The target is an SCP2 domain-containing protein from Anaerolinea.

Target sequence: MQVQSEKFWRVEEIMQEPEKNQITQILLQAFQPEKAGGIKAVIQVELSGMNGGNYYLRIENGHLEGGEGRVEKPHLTLVSDMQTLMDILQKKSDPMNAFFQGRLQVKGDMGLAMKLIQVFKNPWS

Starting minibinder: SKKELLRLIEETKEELQEAIEEAEEEEEEEEEGGEERWMRRMRLIVYFALYIIFEILYIKLANQ

Backbone model:
Amino acid sequence: MQVQSEKFWRVEEIMQEPEKNQITQILLQAFQPEKAGGIKAVIQVELSGMNGGNYYLRIENGHLEGGEGRVEKPHLTLVSDMQTLMDILQKKSDPMNAFFQGRLQVKGDMGLAMKLIQVFKNPWS
Amino acid sequence: SKKELLRLIEETKEELQEAIEEAEEEEEEEEEGGEERWMRRMRLIVYFALYIIFEILYIKLANQ
Repeated sequence: MQVQSEKFWRVEEIMQEPEKNQITQILLQAFQPEKAGGIKAVIQVELSGMNGGNYYLRIENGHLEGGEGRVEKPHLTLVSDMQTLMDILQKKSDPMNAFFQGRLQVKGDMGLAMKLIQVFKNPWS
Repeated sequence: SKKELLRLIEETKEELQEAIEEAEEEEEEEEEGGEERWMRRMRLIVYFALYIIFEILYIKLANQ
């Protein structure tokens, strides 16, 4: 059944690195550098409420980096709160309704957002 | 529990990815209907935003 359970040690190797590397490695699973074609993007994520935080993603020259904190001039800012996210996970709130109610906000360069959708696809698609 | 929450996040990310793919196929098939195209683009952006947010939330919870 799960003959490959020993591959879990690879995750532990990654965790020996700083937390920044782990964020980068997980996001790289969806990241398609061949489709990043000269894209420079800084994405700020702001999550208010209990256990929230501020996070960033930086894409440049086919390279992806992620971390905690605020960046100065993001091209896109994604804003929500932990309760809204929990409501969506539990199917108590529809994502589009949350967006129209202002509980989920997307600010900045919408054209860049459309381009980034192609950069972050399931590796099997 | 933490394990159940991580599972919910994973399932939701998969659902978002599928919804994004379906919306992209609709764009290729519909050449008319500007209001529907605009709404589809907004859906794509919102779903993408949530996908990124849930990826970050997964990592944060997995590191706790």

All structures and binding outcomes here are computed predictions, not laboratory measurements.

## Variant 1

The E24L+E55D+I59T change seems to help predicted binding. On the binder's first helix, L24 trades a hydrogen bond to target Q118 and a salt bridge with target K121 for packing against target I117, K121 and W124.

On the second helix, E55 only rested against target L27, whereas the shorter D55 hydrogen-bonds to the backbone of target Q25, I26 and L27. These residues begin a helix, where exposed backbone NH groups welcome a carboxylate. T59 keeps its predecessor's contact with target I23 and also bonds to the Q25 backbone. Capping this helix plausibly helps, though no mutation is tested alone. This variant becomes the template, the design on which further mutations are made.

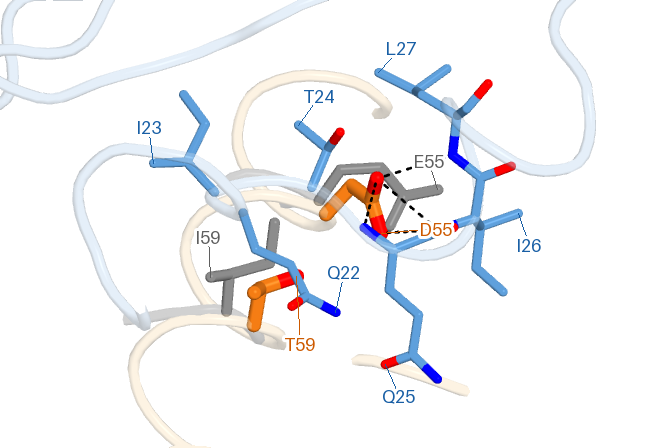
E55D and I59T beside target Q22 to L27, with old side chains gray, new ones orange and target residues blue. These views use one predicted model apiece and draw its polar contacts as dashes; some don't hold up in repeat predictions, and the text doesn't count them.

## Variant 2

K13M+E21Y+M39T seems not to matter for predicted binding. M13 touches target I26 as the lysine did, Y21 moves from target W124 to a backbone hydrogen bond with N122, and T39 loses methionine's contact with target F100. These contacts may be dispensable, or gains and losses may cancel. The template stays.

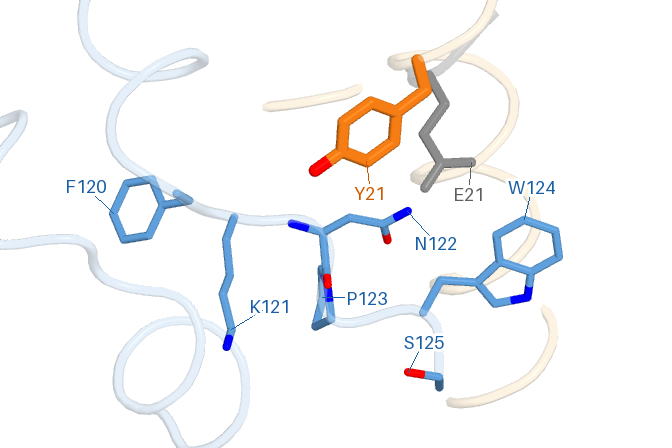
E21Y beside target F120 to S125.

## Variant 3

With K3E+Q17A+K60R, the binder is predicted to bind about as before. Position 3 makes no steady contact either way. A17 keeps target W124 but loses glutamine's backbone bond to target P123. Where K60 leaned on target Y55, arginine's guanidinium group hydrogen-bonds to it and to the backbone of target N51 and G52. The new bonds bring no net gain, and the template stays.

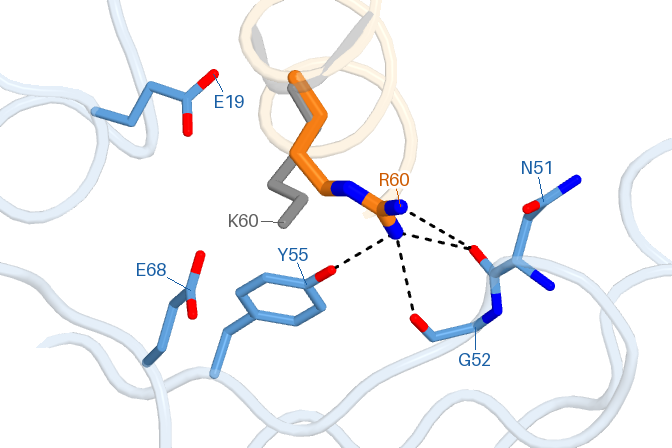
K60R with target E19, N51, G52, Y55 and E68.

## Variant 4

The F48W+I52E+F54H change seems to hurt predicted binding severely. No reliable pose emerges, so only the old contacts can guide us. F48 sat against target L116, I117, F120 and W124; I52 against target L27, L57 and L78; and F54 against target L85, I88 and L89. Extra bulk, a charge and a polar ring could each disturb these hydrophobic surfaces. The variant is dropped.

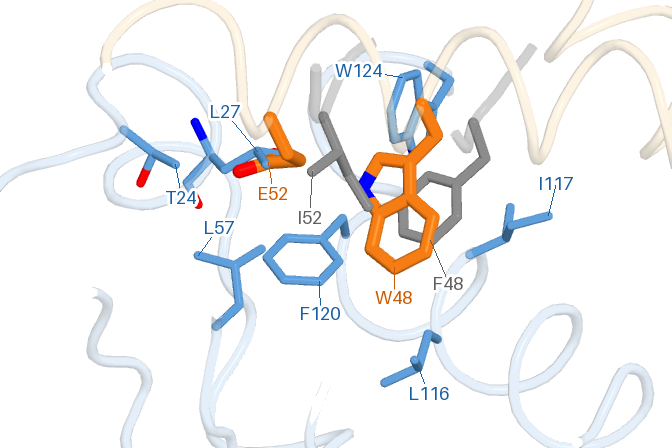
F48W and I52E, laid onto the earlier design's pose, near target L27, L57, L116, I117 and F120.

## Variant 5

I20F+I45P+D55L looks very damaging to predicted binding. I45 nestled among target V106, M110, A113 and M114, while proline retains only M110 and tends to disrupt helices. L55 touches target L27 but cannot make aspartate's backbone hydrogen bonds. F20 moves from target W124 to I117. Either the proline or the lost cap could explain the decline, and the template stays.

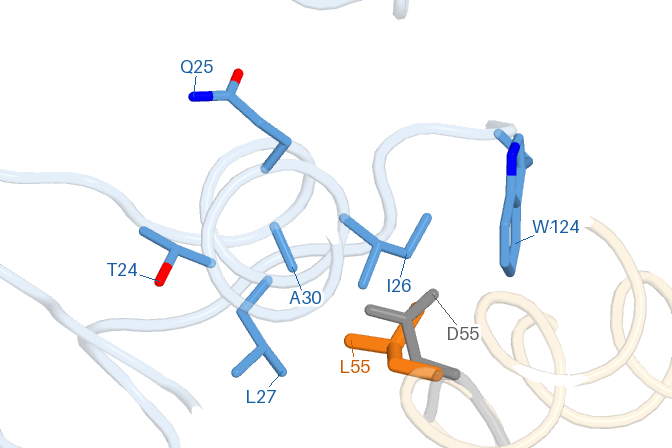
D55L beside target T24, Q25, I26 and L27.

## Variant 6

With K13A+Q17A+A23D+K60R, the binder is predicted to bind the target more avidly. R60 again hydrogen-bonds to target N51, G52 and Y55, and A17 rests on target W124. A13 only grazes target I26 and W124, and D23 has no steady partner. Elsewhere, binder L8 gains target L89, E14 gains W124 and E21 bonds to N122, while binder I20, E21 and F48 leave W124.

Q17A and K60R brought no gain in variant 3, so K13A, A23D or the combination probably matters, perhaps by letting the first helix settle differently. This becomes the template.

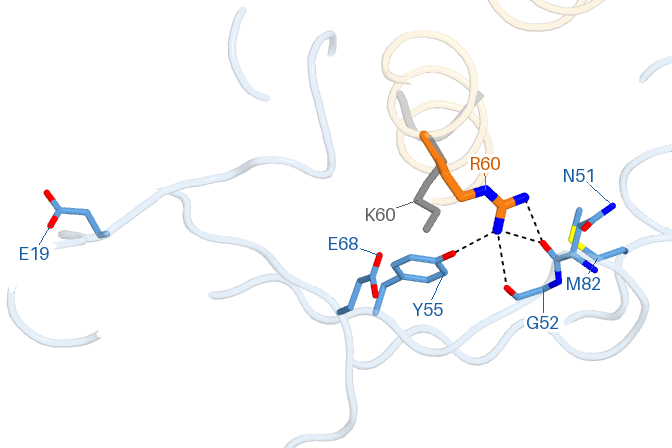
K60R with target N51, G52, Y55 and neighboring residues.

## Variant 7

The E10L+E14R+L44M+L57M change seems to do nothing to predicted binding. L10 adds packing on target I26 and W124, and R14 stays on W124. The flexible methionines preserve the leucines' contacts, M44 with target M114 and M57 with target M82 and L85, which may explain their tolerance. The template stays.

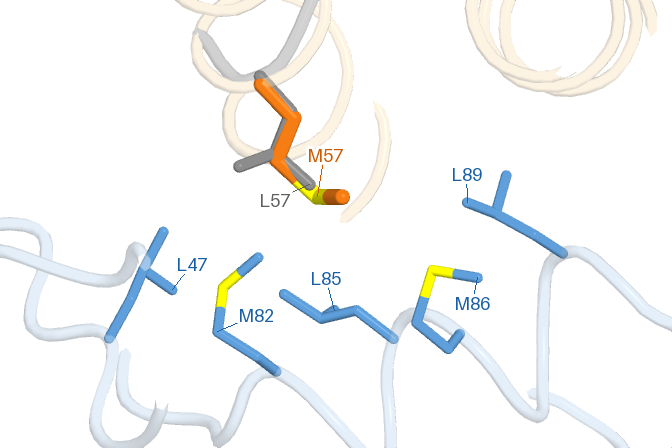
L57M among target L47, M82, L85, M86 and L89.

## Variant 8

E10L+A13M+E14R makes little difference to predicted binding. M13 reaches target I26 and W124 more fully than alanine, L10 only brushes them, and R14 keeps W124. Binder Y51 and T59 meanwhile lose target I26 and T24, respectively. Added bulk here seems to rearrange contacts without improving the fit, and is not kept.

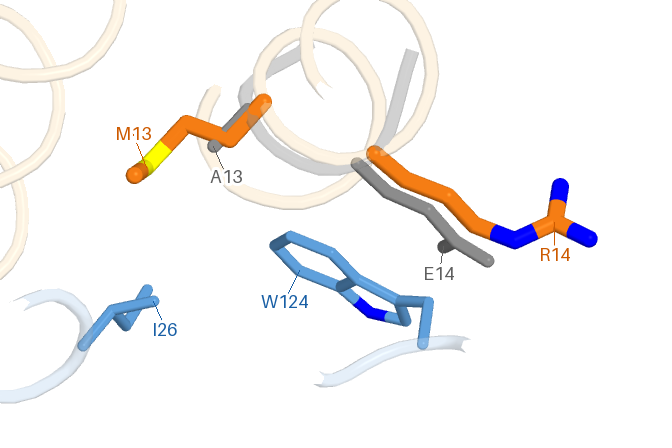
A13M and E14R beside target I26 and W124.

## Variant 9

With L8S+E14N+F54K, the binder is expected to bind far less avidly. S8 scarcely reaches target L89, which leucine covered, and N14 loses target W124. K54 retains target L89 but gives up phenylalanine's contacts with L85 and I88. Replacing a ring with a charge on this greasy patch is the likeliest cause, although the other losses may contribute. The template stays.

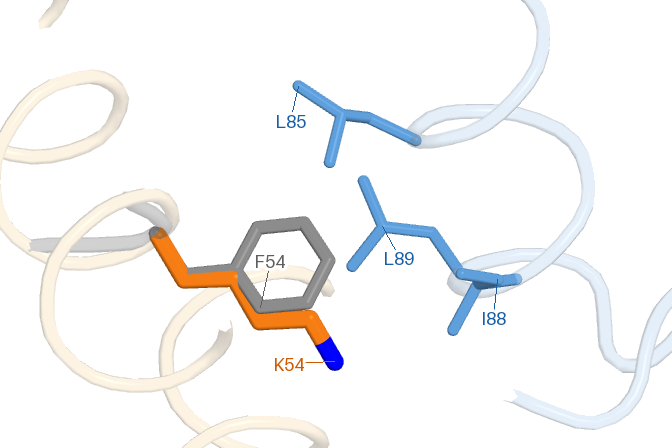
F54K against target L85, I88 and L89.

## Variant 10

The M42F+L50M+F54V change seems to hurt badly in the prediction, leaving no trustworthy pose. In the template, M42 meets target F99, L50 meets target I88, P95 and L104, and F54 covers target L85, I88 and L89. All the replacements are hydrophobic, so shape probably matters too: valine has much less reach than phenylalanine, and a rigid ring may not fit where methionine did. None is kept.

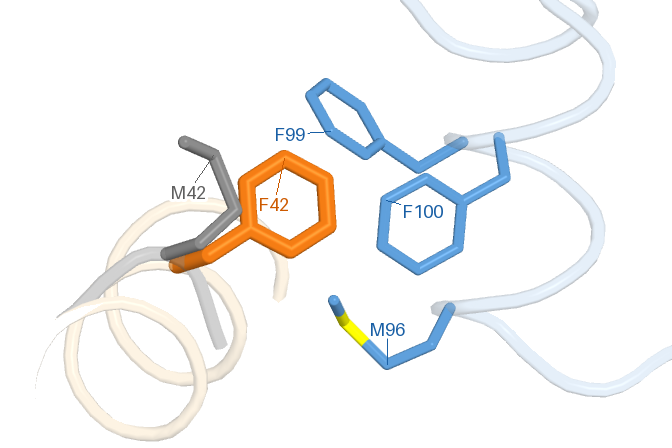
M42F, laid onto the earlier design's pose, beside target M96, F99 and F100.

## Variant 11

E14R+E32G+Y51F appears neutral for predicted binding. F51 touches target I26, L27 and W124 just as tyrosine did, suggesting that the hydroxyl is dispensable. R14 remains on target W124, and position 32, in the binder's loop, has no steady target contact before or after. The template stays.

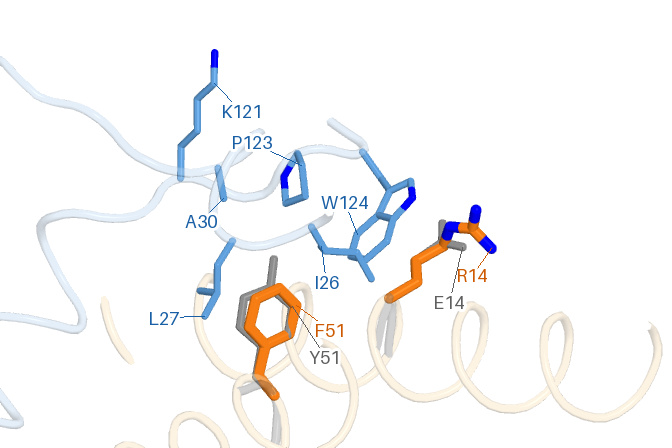
Y51F and E14R near target I26, L27 and W124.

## Variant 12

With E21F+M39V+I53V+F54Y, the binder is predicted to bind less avidly, and its pose shifts. F21 replaces a hydrogen bond to target N122 with broad packing on target A30 and K121 through W124. V39 moves from target F100 to M96, and V53 keeps target L47 but exchanges L85 for V45 and Y55.

Y54 leaves the target's L85, I88 and L89 patch for M86, and binder L8, I9 and T12 all lose L89. The new contacts apparently fail to compensate, and the template stays.

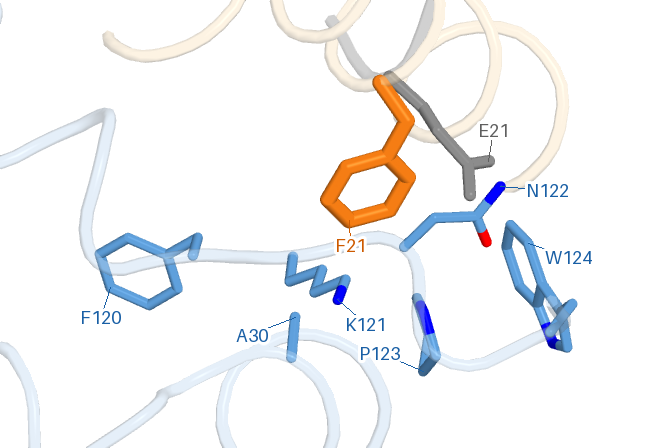
E21F near target A30 and F120 to W124, with the old binder laid onto the new pose.

## Variant 13

The E14D+R41E+R43V+A49L change seems very harmful to predicted binding, and no dependable pose is found. Previously, E14 touched target W124, R41 lay on target M114, R43 on target M96, and A49 on target L78. Leucine may be too large for alanine's place against the target strand, but losing both long arginines and their charges could also be responsible. The variant is dropped.

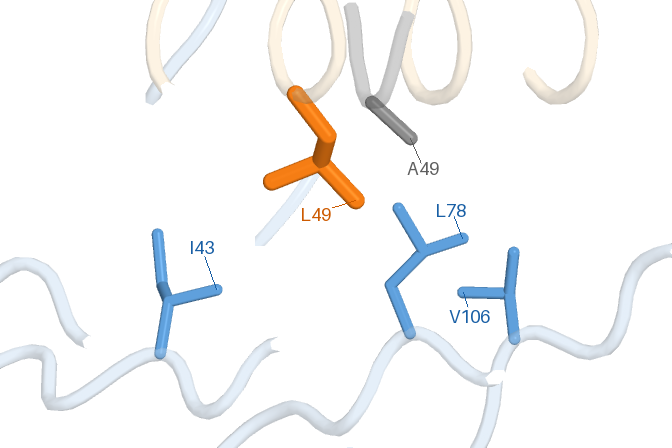
A49L with target I43, L78 and V106.

## Variant 14

K3E+E14R+E30G+Y51F comes out far worse for predicted binding. The pose shifts, R14 loses target W124, and F51 keeps target I26 and L27 but also loses W124. Positions 3 and 30 have no steady target contact before or after.

E14R and Y51F were tolerated in variant 11, and K3E in variant 3. That casts suspicion on E30G or the combination, perhaps through a looser binder loop, but the contacts do not reveal the cause. The template stays.

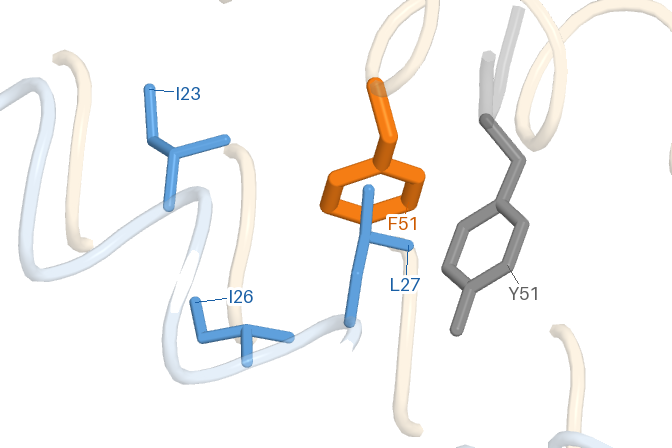
Y51F near target I23, I26 and L27, with the old binder laid onto the new pose.

## Variant 15

With I45F+I56W+T59L+R60V, the binder is expected to bind much less avidly, again in a shifted pose. F45 reaches target I43 and L76 but loses M114. W56 leaves target I23 and V45 for N51 and M82, and hydrogen-bonds to target Y55. L59 loses threonine's contacts, including the bond to target Q25, while V60 touches target N51 without any of arginine's hydrogen bonds. The larger rings may displace the helix just as its polar anchors disappear. None is kept.

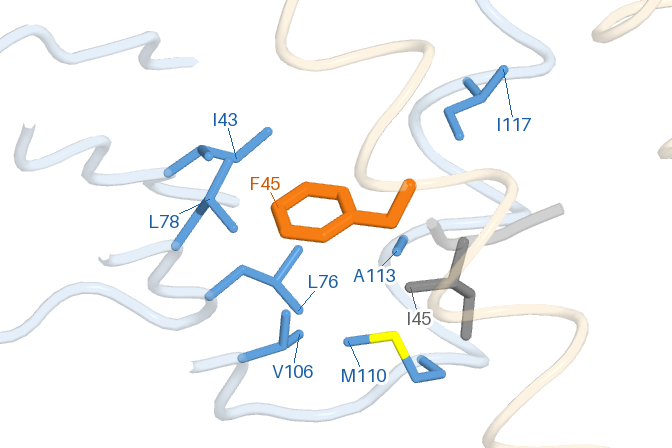
I45F among target I43, L76, L78, V106, M110, A113 and I117.

## Variant 16

The K3E+A13M+E18D change seems to leave predicted binding where it was. D18 hydrogen-bonds to target N122, which glutamate only grazed. M13 again fills in against target I26 and W124, and E3 makes no steady contact. A hydrogen bond at the interface's edge may gain little over one to water. The template stays.

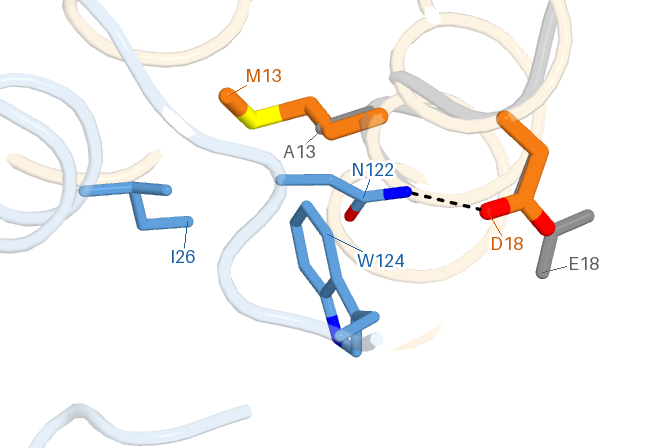
A13M and E18D beside target I26, N122 and W124.

## Variant 17

A13M+L44M+L57V has no clear effect on predicted binding. M13 rests on target I26, and M44 preserves the contact with target M114. The smaller V57 keeps target M82 but loses L85, while binder R60 gains a salt bridge with target E68. Position 57 seems to accept hydrophobic side chains of several sizes. The template stays.

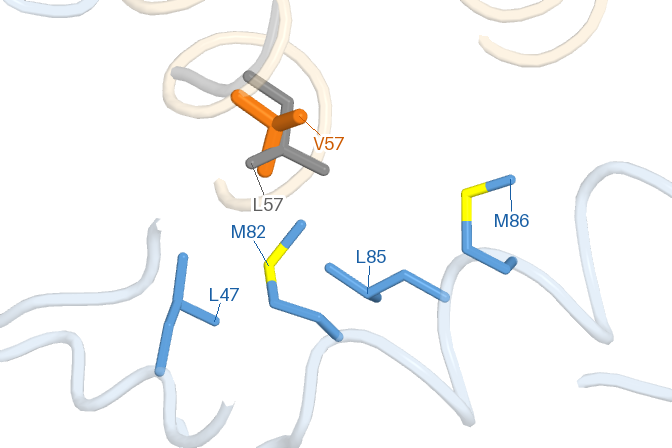
L57V near target L47, M82, L85 and M86.

## Variant 18

With L44M+L50F+I52V, the binder is predicted to bind much as before. F50 keeps leucine's contacts with target I88, P95 and L104 and adds T84, L85 and A98. V52 retains target L27, L57 and L78, and M44 retains target M114. There appears to be room for a ring at 50, at least alongside a smaller residue at 52, but without net benefit. The template stays.

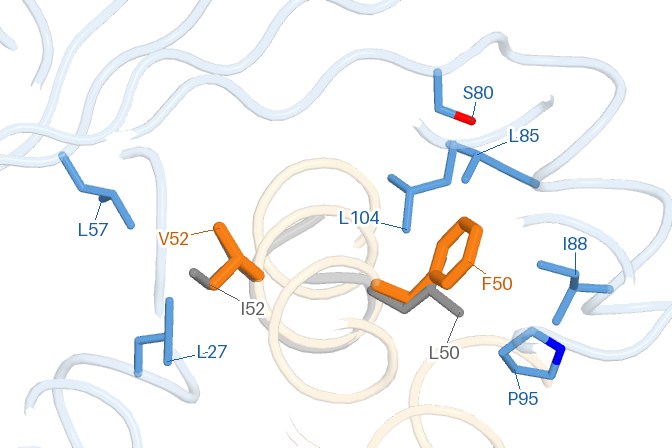
L50F and I52V among target L27, L57, L85, I88, P95 and L104.

## Variant 19

The E18T+V46I+L57T change seems to hurt predicted binding sharply. T18 loses a marginal contact with target N122, and I46 adds target P95 to valine's M96 and F99. T57 only skims target L47, M82 and L85, where leucine sat against the latter two. Since the similarly sized valine was tolerated, threonine's polarity is a plausible cause, although crowding by I46 cannot be excluded. The variant is dropped.

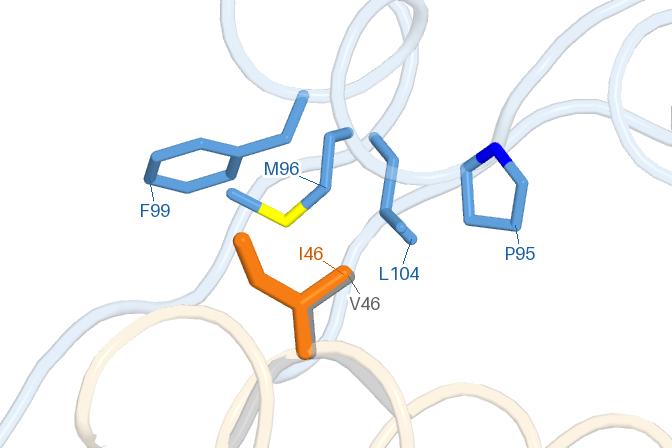
V46I beside target P95, M96, F99 and L104.

## What the target wants

The best design is variant 6, carrying K13A+Q17A+A23D+E24L+E55D+I59T+K60R. It is predicted to bind far better than the starting design, with a confidently modelled interface.

Final sequence: SKKELLRLIEETAEELAEAIEEDLEEEEEEEEGGEERWMRRMRLIVYFALYIIFDILYTRLANQ

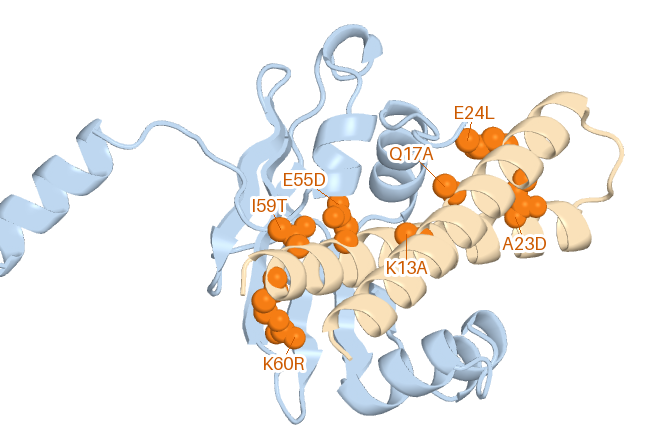
The final complex, with the target pale blue, the binder pale orange and side chains that differ from the start as orange spheres.

The predictions favor a hydrophobic second helix with closely fitted side chains. Binder I45 lies against target V106, M110, A113 and M114; F48 against target L116, I117 and F120; A49 against target L78; and F54 against target L85, I88 and L89. Every variant replacing one of these fared worse, though always alongside other mutations. There is more latitude at binder positions 44 (leucine or methionine), 50 (leucine or phenylalanine), 52 (isoleucine or valine) and 57 (leucine, methionine or valine).

Toward the end of that helix, the predictions favor hydrogen bonding: binder D55 and T59 to the backbone where the target's helix begins at Q25, with R60 reaching target N51, G52 and Y55. On the binder's first helix, they favor keeping L8, I9 and T12 against target L89 and L24 against target I117, while extra packing around target W124 brings no gain.

They argue against charged or polar residues on the hydrophobic face, proline within the helix, extra bulk at binder positions 45, 48, 49 and 56, and removal of the polar anchors at 55, 59 and 60.